Target, an HTH MarR-type domain-containing protein: MPSATPVNDPLITTFGRLVEAYSRLEQWLGSSMESQVGLPHVWFEVLIRLTRSEGEQLMMSSLADQIALTTGGVTRLVDRMQAAGYVERRPCPTDRRVSYVGITAAGHDILEQAAAVHARNLREAFDGFSSQDLAALDAVLDRIREAASGLPRNV

Starting minibinder, 76 residues: MKEILLEKGIRRLREILETDDSLSSEVVSKIRETISLLESGDEEEAEKVIDEANDLDMENNQLFFSYRFIKFVLKM

Computed backbone of the complex, before any changes:
């Protein structure tokens, strides 16, 4: 049999399809949310991370790390989100050089809208799949997640 | 695999240049520089330019996700 050259290995093809499927879904979901709610994906990502954090706030440096933006990028992002009323800067009581970013009531409201739209868009994206297909997909993805945890940490 | 995925990332950047009329000339220049660096194999410099480009237009979802995808591929 022709030995599979590395480029022709069926697992390489399968992994490529996984990456491409995720990438296409991510593009469509982000576009759909912005079209329906007016919220860029990176704003949605900030709001979610704030709500998951203690006190519903993060240090500017922590936010930059979590969103994977430069310090200058996250500063401009926060300025724009604050101007929209979704976040606010909060001073650190013990160190005035430290600044926190917290979600506002308006930020909670838009996040709630965006999350509902996101869930609906996900249902639309998977509308052509049976509940059995989705259950099988979920089970396989969960197994992949577990197997990856058992690999050397560099993978 | 990495090469195939990287070609897809480059194609997506080219498509954005062709279809998104809202891009500033500075962003267009950074995208073209990124493509050139990726095609020449200068991955370290390409990643640096991607970070700069992302800072300029981080609310553009197509660019944001394209940069994230490419950076993921570069670390493969």
């Amino acid at each position: 049999m022709p030995s599979a050259t590395p480029v022709n290995d069926p697992l390489i093809t399968t992994f490529g399809r996984l990456v491409e499927a995720y990438s296409r879904l991510e593009q469509w979901l982000g576009s759909s949310m912005e079209s329906q709610v007016g919220l860029p994906h990176v704003w949605f990502e900030v709001l979610i991370r704030l709500t998951r954090s203690e006190g519903e706030q993060l240090m500017m440096s922590s936010l930059a790390d979590q969103i994977a933006l430069t310090t200058g990028g996250v500063t401009r992002l926060v300025d724009r989100m604050q101007a929209a009323g979704y976040v606010e800067r909060r001073p650190c009581p013990t160190d005035r050089r430290v600044s926190y970013v917290g979600i506002t009531a308006a930020g909670h409201d838009i996040l709630e809208q965006a999350a509902a739209v996101h869930a609906r868009n996900l249902r639309e994206a998977f509308d052509g799949f049976s509940s059995q297909d989705l259950a099988a997909l979920d089970a396989v993805l969960d197994r992949i997640r577990e197997a990856a945890s058992g690999l050397p940490r560099n993978v | 695999m990495k090469e195939i995925l990287l070609e897809k990332g480059i194609r997506r950047l080219r498509e954005i240049l062709e279809t998104d009329d809202s891009l500033s000339s500075e962003v267009v220049s950074k995208i073209r520089e990124t493509i050139s660096l990726l095609e020449s194999g200068d991955e370290e410099e390409a990643e640096k330019v991607i970070d700069e480009a992302n800072d300029l237009d981080m609310e553009n979802n197509q660019l944001f996700f394209s940069y994230r995808f490419i950076k993921f591929v570069l670390k493969m």

The site spans a target helix carrying Val19, Ser23 and Glu26, a patch around Pro40, His41 and Trp43, and the Ala68 to Thr70 loop, followed by a helix bearing Arg76 and Arg80. The binder meets it mainly with helices 1 and 4, the end of helix 3 and the loop after it.

All structures and outcomes here are predictions, with no affinity measurements behind them. Each trial mutates the parent sequence, meaning the best design so far.

## Trial 1

In L5K/E59K, binder Leu5 starts against target Val19, while Glu59 rests on target Pro40, hydrogen-bonds to Trp43 and pairs with Arg80. Introducing these mutations sharply lowers predicted affinity. No reliable complex emerges, plausibly because Lys59 repels Arg80, though Lys5 may contribute.

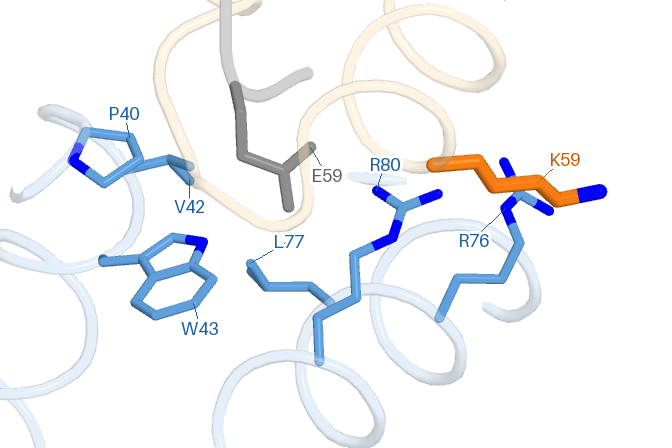
E59K overlaid on the parent's pose near target Trp43 and Arg80, with the old side chain gray, the new orange and target residues blue. Here and below, any dashes link polar atoms that lie close in one sampled model; only those that persist from model to model count as bonds in the text.

## Trial 2

K8N/F65H/F69S replaces a lysine paired with target Glu20 and two phenylalanines covering target Val19, Ser23, Glu26, Gln27, Gly30 and His41. In the prediction, this seems to hurt binding. Binder Asn8 loses contact, His65 shifts to hydrogen-bond with target Ser23, and Ser69 hardly reaches the surface. Lost aromatic packing is a likely cost.

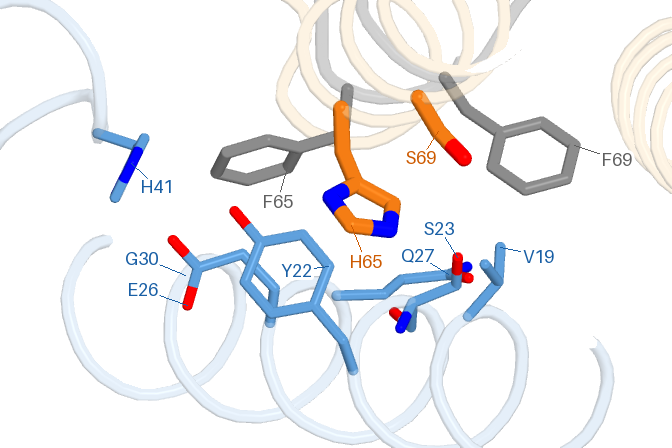
F65H/F69S beside target Val19, Ser23, Glu26 and His41.

## Trial 3

N54V/M58I/E59D changes binder Asn54, grazing target Leu69; Met58, against Leu69, Gly73 and Leu77; and Glu59, bonded to Trp43 and Arg80. The variant is expected to bind about as well and is not kept. All three replacements preserve these contacts, suggesting that a shorter acid can serve at position 59.

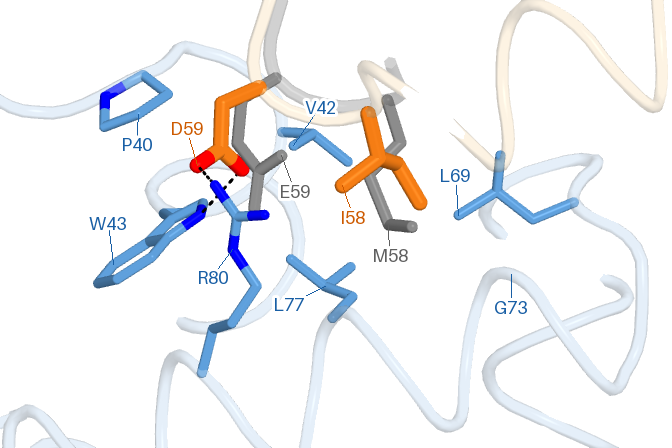
E59D/M58I among target Trp43, Leu69, Leu77 and Arg80.

## Trial 4

L5Y/D55Y/F65N alters binder Leu5, on target Val19; Asp55, hydrogen-bonded to Thr70 and Arg76; and Phe65, against Glu26 and His41. These mutations greatly reduce computed affinity. The binder finds no convincing placement, perhaps through tyrosine crowding or loss of the Phe65 ring.

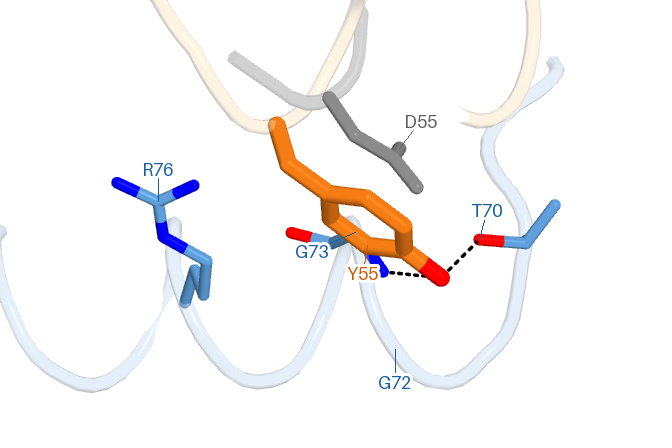
D55Y beside target Thr70, Gly73 and Arg76.

## Trial 5

E18A/N54V/Y67M changes binder Glu18 and Tyr67, neither in steady contact, and Asn54, at the edge of target Leu69. The modelled effect is to help binding, and this becomes the parent sequence. Ala18 makes no lasting contact, while Val54 and Met67 only brush target Leu69 and Ala68. Binder Met58 gains target Arg76, but binder Arg68 loses its salt bridge to Glu26. These contacts do not readily explain the gain.

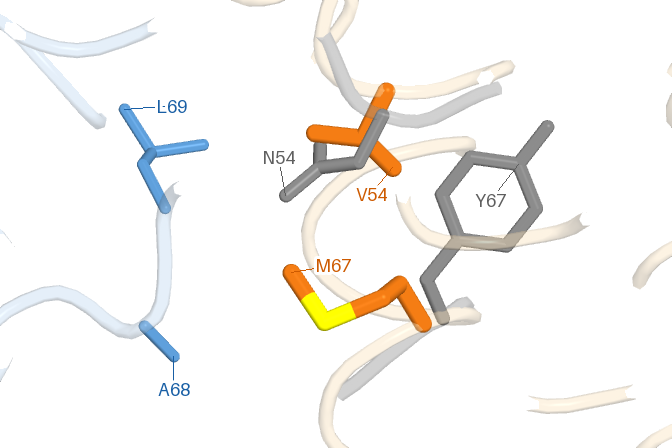
N54V/Y67M near target Ala68 and Leu69.

## Trial 6

R12K/E59N replaces binder Arg12, hydrogen-bonded to target Ser23, and Glu59, the partner of Trp43 and Arg80. The variant is predicted to be far less able to bind. It has no dependable pose. Since Asp59 was tolerated in trial 3, the similarly sized asparagine points to lost charge, although R12K is not tested alone.

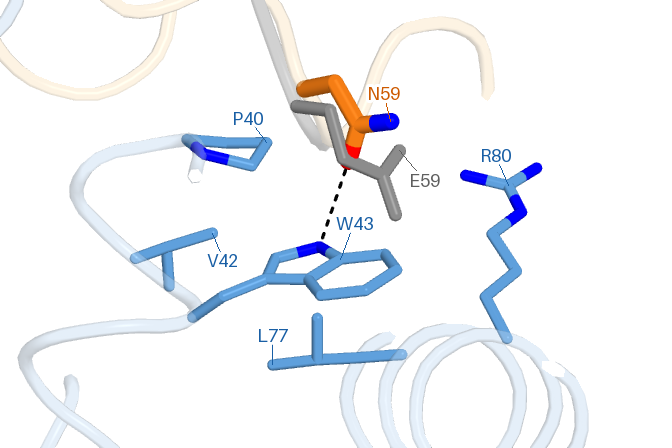
E59N facing target Pro40, Trp43 and Arg80.

## Trial 7

K8E/D55L changes binder Lys8, now only skimming target Glu20, and Asp55, bonded to Thr70 and Arg76. Introducing the pair keeps predicted affinity about level, so the parent sequence stands. Glu8 and Leu55 make only glancing contacts. New contacts from binder Arg68 and Lys71 to target Ala68 may offset the lost hydrogen bonds.

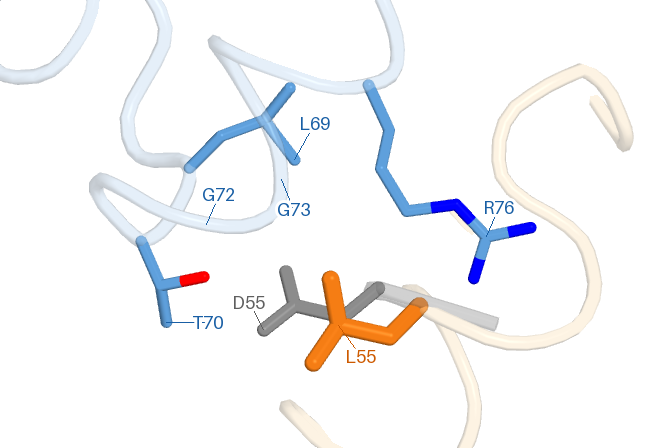
D55L beside target Thr70, Gly73 and Arg76.

## Trial 8

M58W/E59F puts aromatics in the binder loop, where Met58 lies against target Leu69, Gly73, Arg76 and Leu77, and Glu59 engages Trp43 and Arg80. As modelled, this seems to hurt binding badly. No credible complex forms, probably reflecting excess bulk and the missing salt bridge.

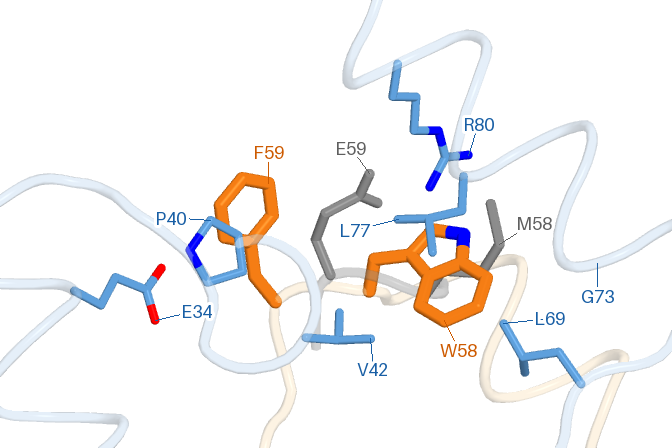
M58W/E59F near target Pro40, Leu69, Leu77 and Arg80.

## Trial 9

N61R/F65R replaces binder Asn61, which hydrogen-bonds to target Glu34 and the Gly30 and His41 backbones, and Phe65, against Glu26, Gln27 and His41. The variant is expected to bind far more weakly. Its placement is uncertain; a long arginine probably cannot reproduce the close bonding of Asn61.

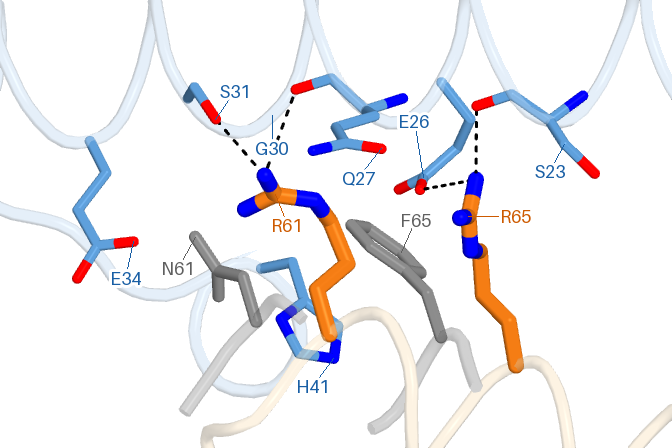
N61R/F65R near target Glu26, Gly30, Glu34 and His41.

## Trial 10

K8Y/M58I changes binder Lys8, loosely touching target Glu20, and Met58, spanning Leu69, Gly73, Arg76 and Leu77. Introducing both raises predicted affinity, giving a new parent sequence. Tyr8 lies across target Val19, Glu20 and Ser23, while Ile58 retains Gly73 and Leu77. The broader packing at position 8 may help, but neither mutation is isolated.

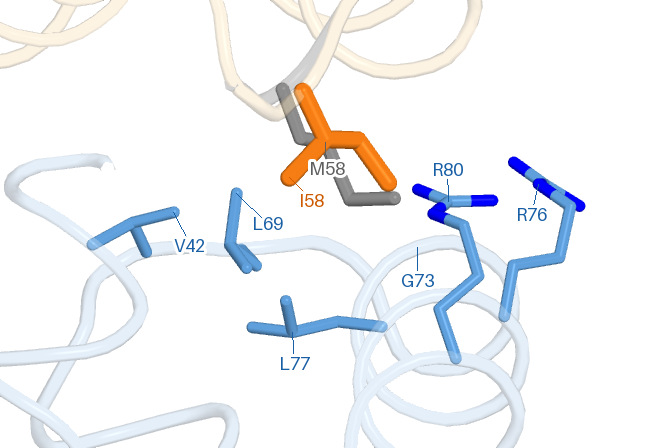
M58I beside target Leu69, Gly73 and Leu77.

## Trial 11

F65L/R68E/M76F alters binder Phe65, on target Glu26 and His41; Arg68, paired with Glu45 and close to Arg49; and Met76, grazing Asn154. The prediction is a severe loss of binding. No trustworthy pose remains. Repulsion between binder Glu68 and target Glu45 could be responsible, along with reduced packing at position 65.

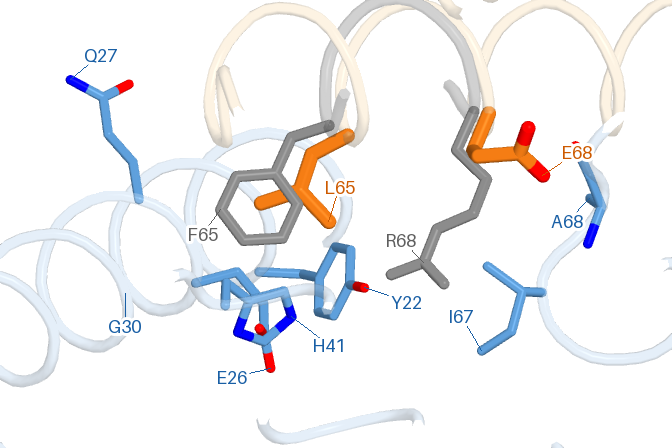
F65L/R68E near target Glu26, His41 and Ala68.

## Trial 12

Y8S/R68T shortens binder Tyr8, covering target Val19, Glu20 and Ser23, and Arg68, reaching Glu45 and Ala68. The variant is computed to be much less able to bind. It does not dock reliably, presumably because the small side chains give up both packing and a salt bridge.

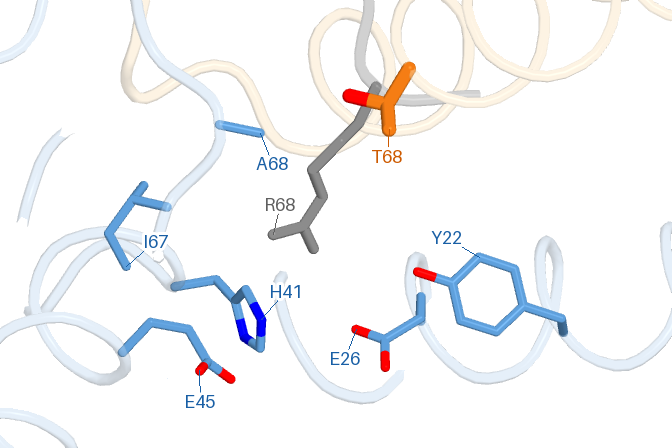
R68T near target Glu26, Glu45 and Ala68.

## Trial 13

Q62M/R68D replaces binder Gln62, resting on target Gln27, and Arg68, the partner of Glu45. Introducing these mutations steeply lowers predicted affinity. The binding mode is unresolved. Every trial replacing Arg68 fares badly, suggesting that its charge or reach matters, though each includes other mutations.

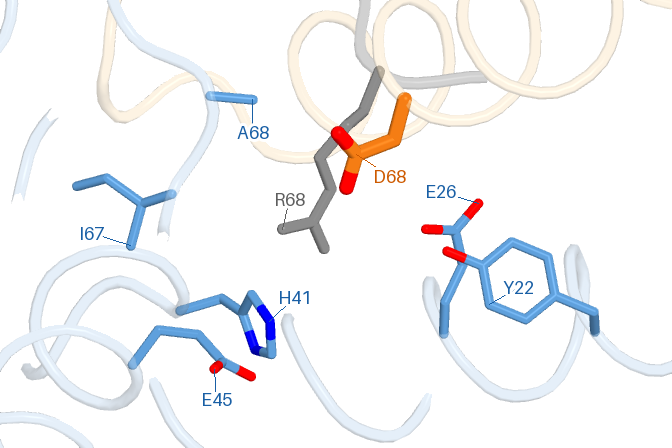
R68D near target Glu26, His41 and Glu45.

## Trial 14

F65R/F69I/M76I changes binder Phe65, on target Glu26 and His41; Phe69, on Val19; and Met76, just reaching Asn154. In the model, this seems to hurt binding greatly. Arg65 gains salt bridges to target Glu26 and Glu45, yet Ile69 only skims Ser23 and Ile76 has no steady partner. Binder Arg12 also loses target Ser23 and Glu26, and Met1 loses Ile12. The new charge pairs apparently cannot repay these losses.

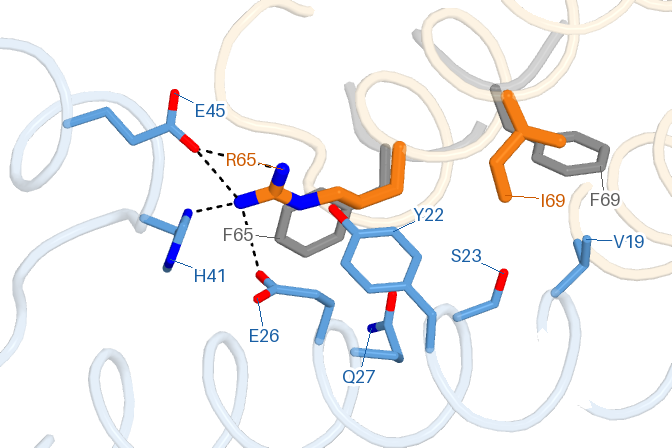
F65R/F69I among target Val19, Ser23, Glu26 and Glu45.

## Trial 15

Y8M/S40A/I50L replaces binder Tyr8, across target Val19, Glu20 and Ser23, plus Ser40 and Ile50, both outside the interface. The variant is predicted to bind better and becomes the parent sequence. Met8 keeps only Val19, while binder Phe65 regains target Gln27 and Lys71 bonds to the Ala68 backbone. Ala40 and Leu50 remain out of contact, so any contribution from them may come through the binder's fold.

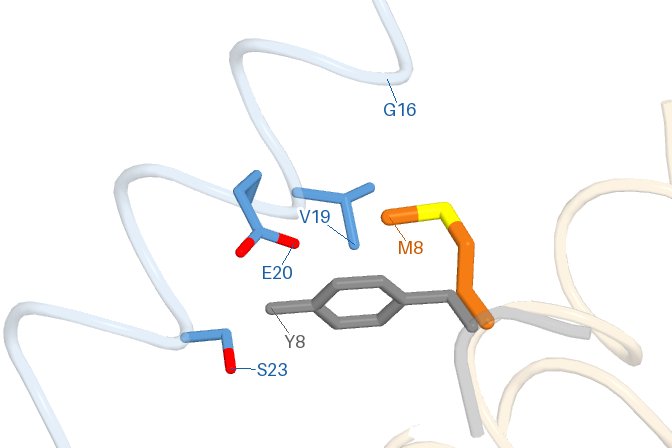
Y8M beside target Val19, Glu20 and Ser23.

## Trial 16

E59W/F64M changes binder Glu59, bonded to target Trp43 and Arg80, and Phe64, nestled among His41, Val42, Ile67 and Leu69. Introducing the pair drastically lowers computed affinity. No clear pose results, consistent with losing the acid at position 59, though altered packing at 64 may add to it.

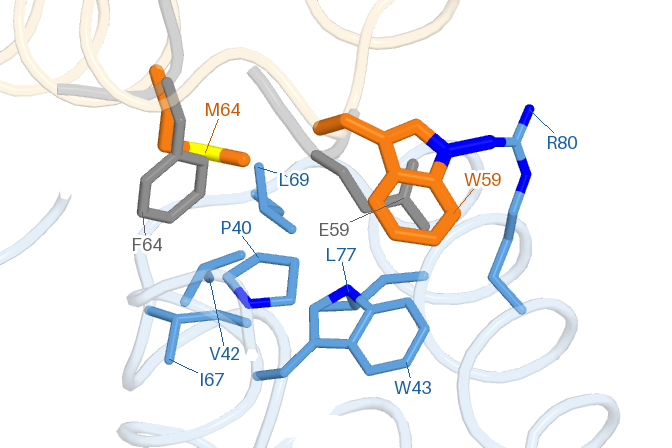
E59W/F64M near target Val42, Trp43, Ile67 and Arg80.

## Trial 17

M8E/V54N/M67Y alters binder Met8, on target Val19; Val54, brushing Leu69; and Met67, against Ala68. The modelled effect is to hurt binding. The replacements keep these contacts, and Tyr67 gains a hydrogen bond to the target Ala68 backbone as binder Lys71 loses one. The contacts explain little, though greater polarity beside nonpolar residues may be unfavorable.

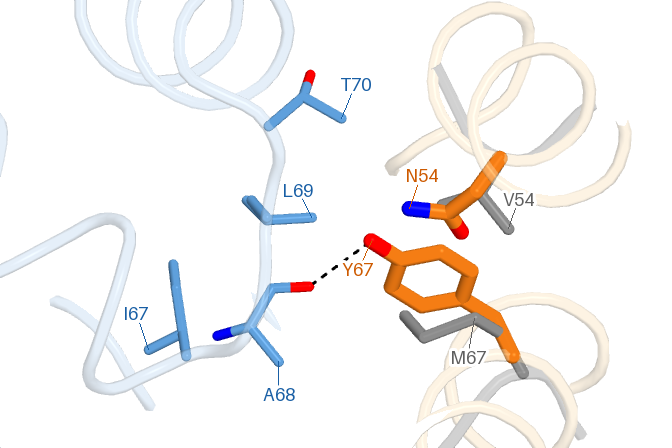
M67Y/V54N beside target Ala68 and Leu69.

## Trial 18

M1W/L5Y/M8Y enlarges binder Met1, on target Ile12 and Phe15; Leu5, on Phe15; and Met8, on Val19. The variant is expected to be far less able to bind. Trp1 loses contact, Tyr5 keeps Phe15, and Tyr8 merely grazes target Glu20 and Ser23. Tyr8 was accommodated in trial 10, so the other rings or their combined bulk are likelier causes.

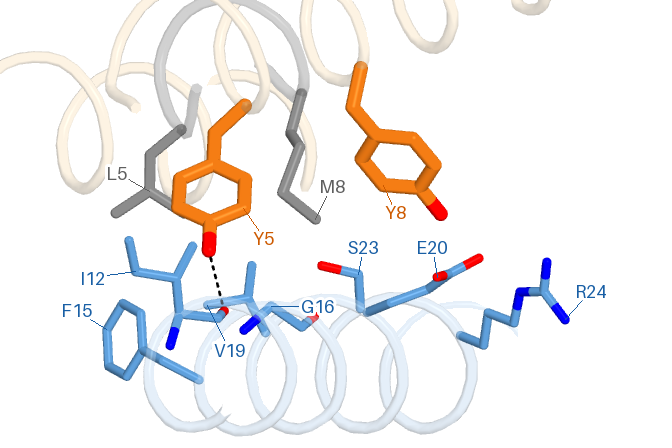
M8Y/L5Y along target Phe15, Val19, Glu20 and Ser23.

## What the target wants

The best design comes from trial 15. It carries K8M/E18A/S40A/I50L/N54V/M58I/Y67M and is predicted to bind far better than the start.

Final sequence: MKEILLEMGIRRLREILATDDSLSSEVVSKIRETISLLEAGDEEEAEKVLDEAVDLDIENNQLFFSMRFIKFVLKM

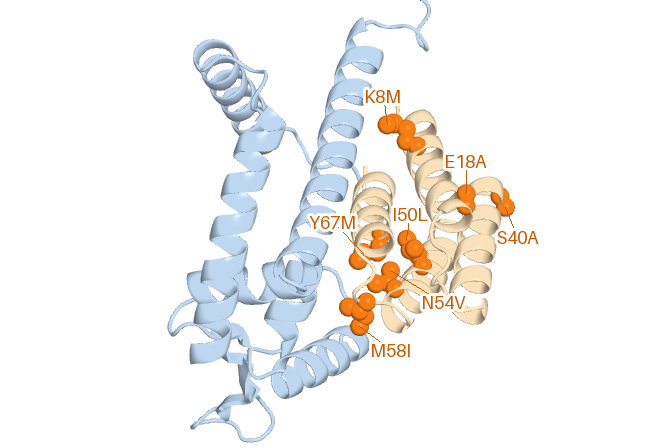
The final complex, with the target pale blue, the binder pale orange and side chains that differ from the start as orange spheres.

The predictions favor an acid at binder position 59, facing target Trp43 and Arg80, and arginine at 68, reaching target Glu45. They also favor keeping binder Asn61 for its hydrogen bonds and Phe64, Phe65 and Phe69 for packing. Around this core, the preferred binder residues are medium-sized and hydrophobic: Met1, Leu5 and Met8 along the target's Ile12 to Val19 stretch, and Val54, Ile58 and Met67 near its Ala68 to Leu77 stretch. Binder positions 8, 55 and 58 appear to allow some variety.

The predictions disfavor removing the charge at 59 or 68, replacing the helix 4 phenylalanines, and crowding aromatics into the N-terminus or the loop at 58 and 59. Because mutations always come in groups, each positional preference remains an inference.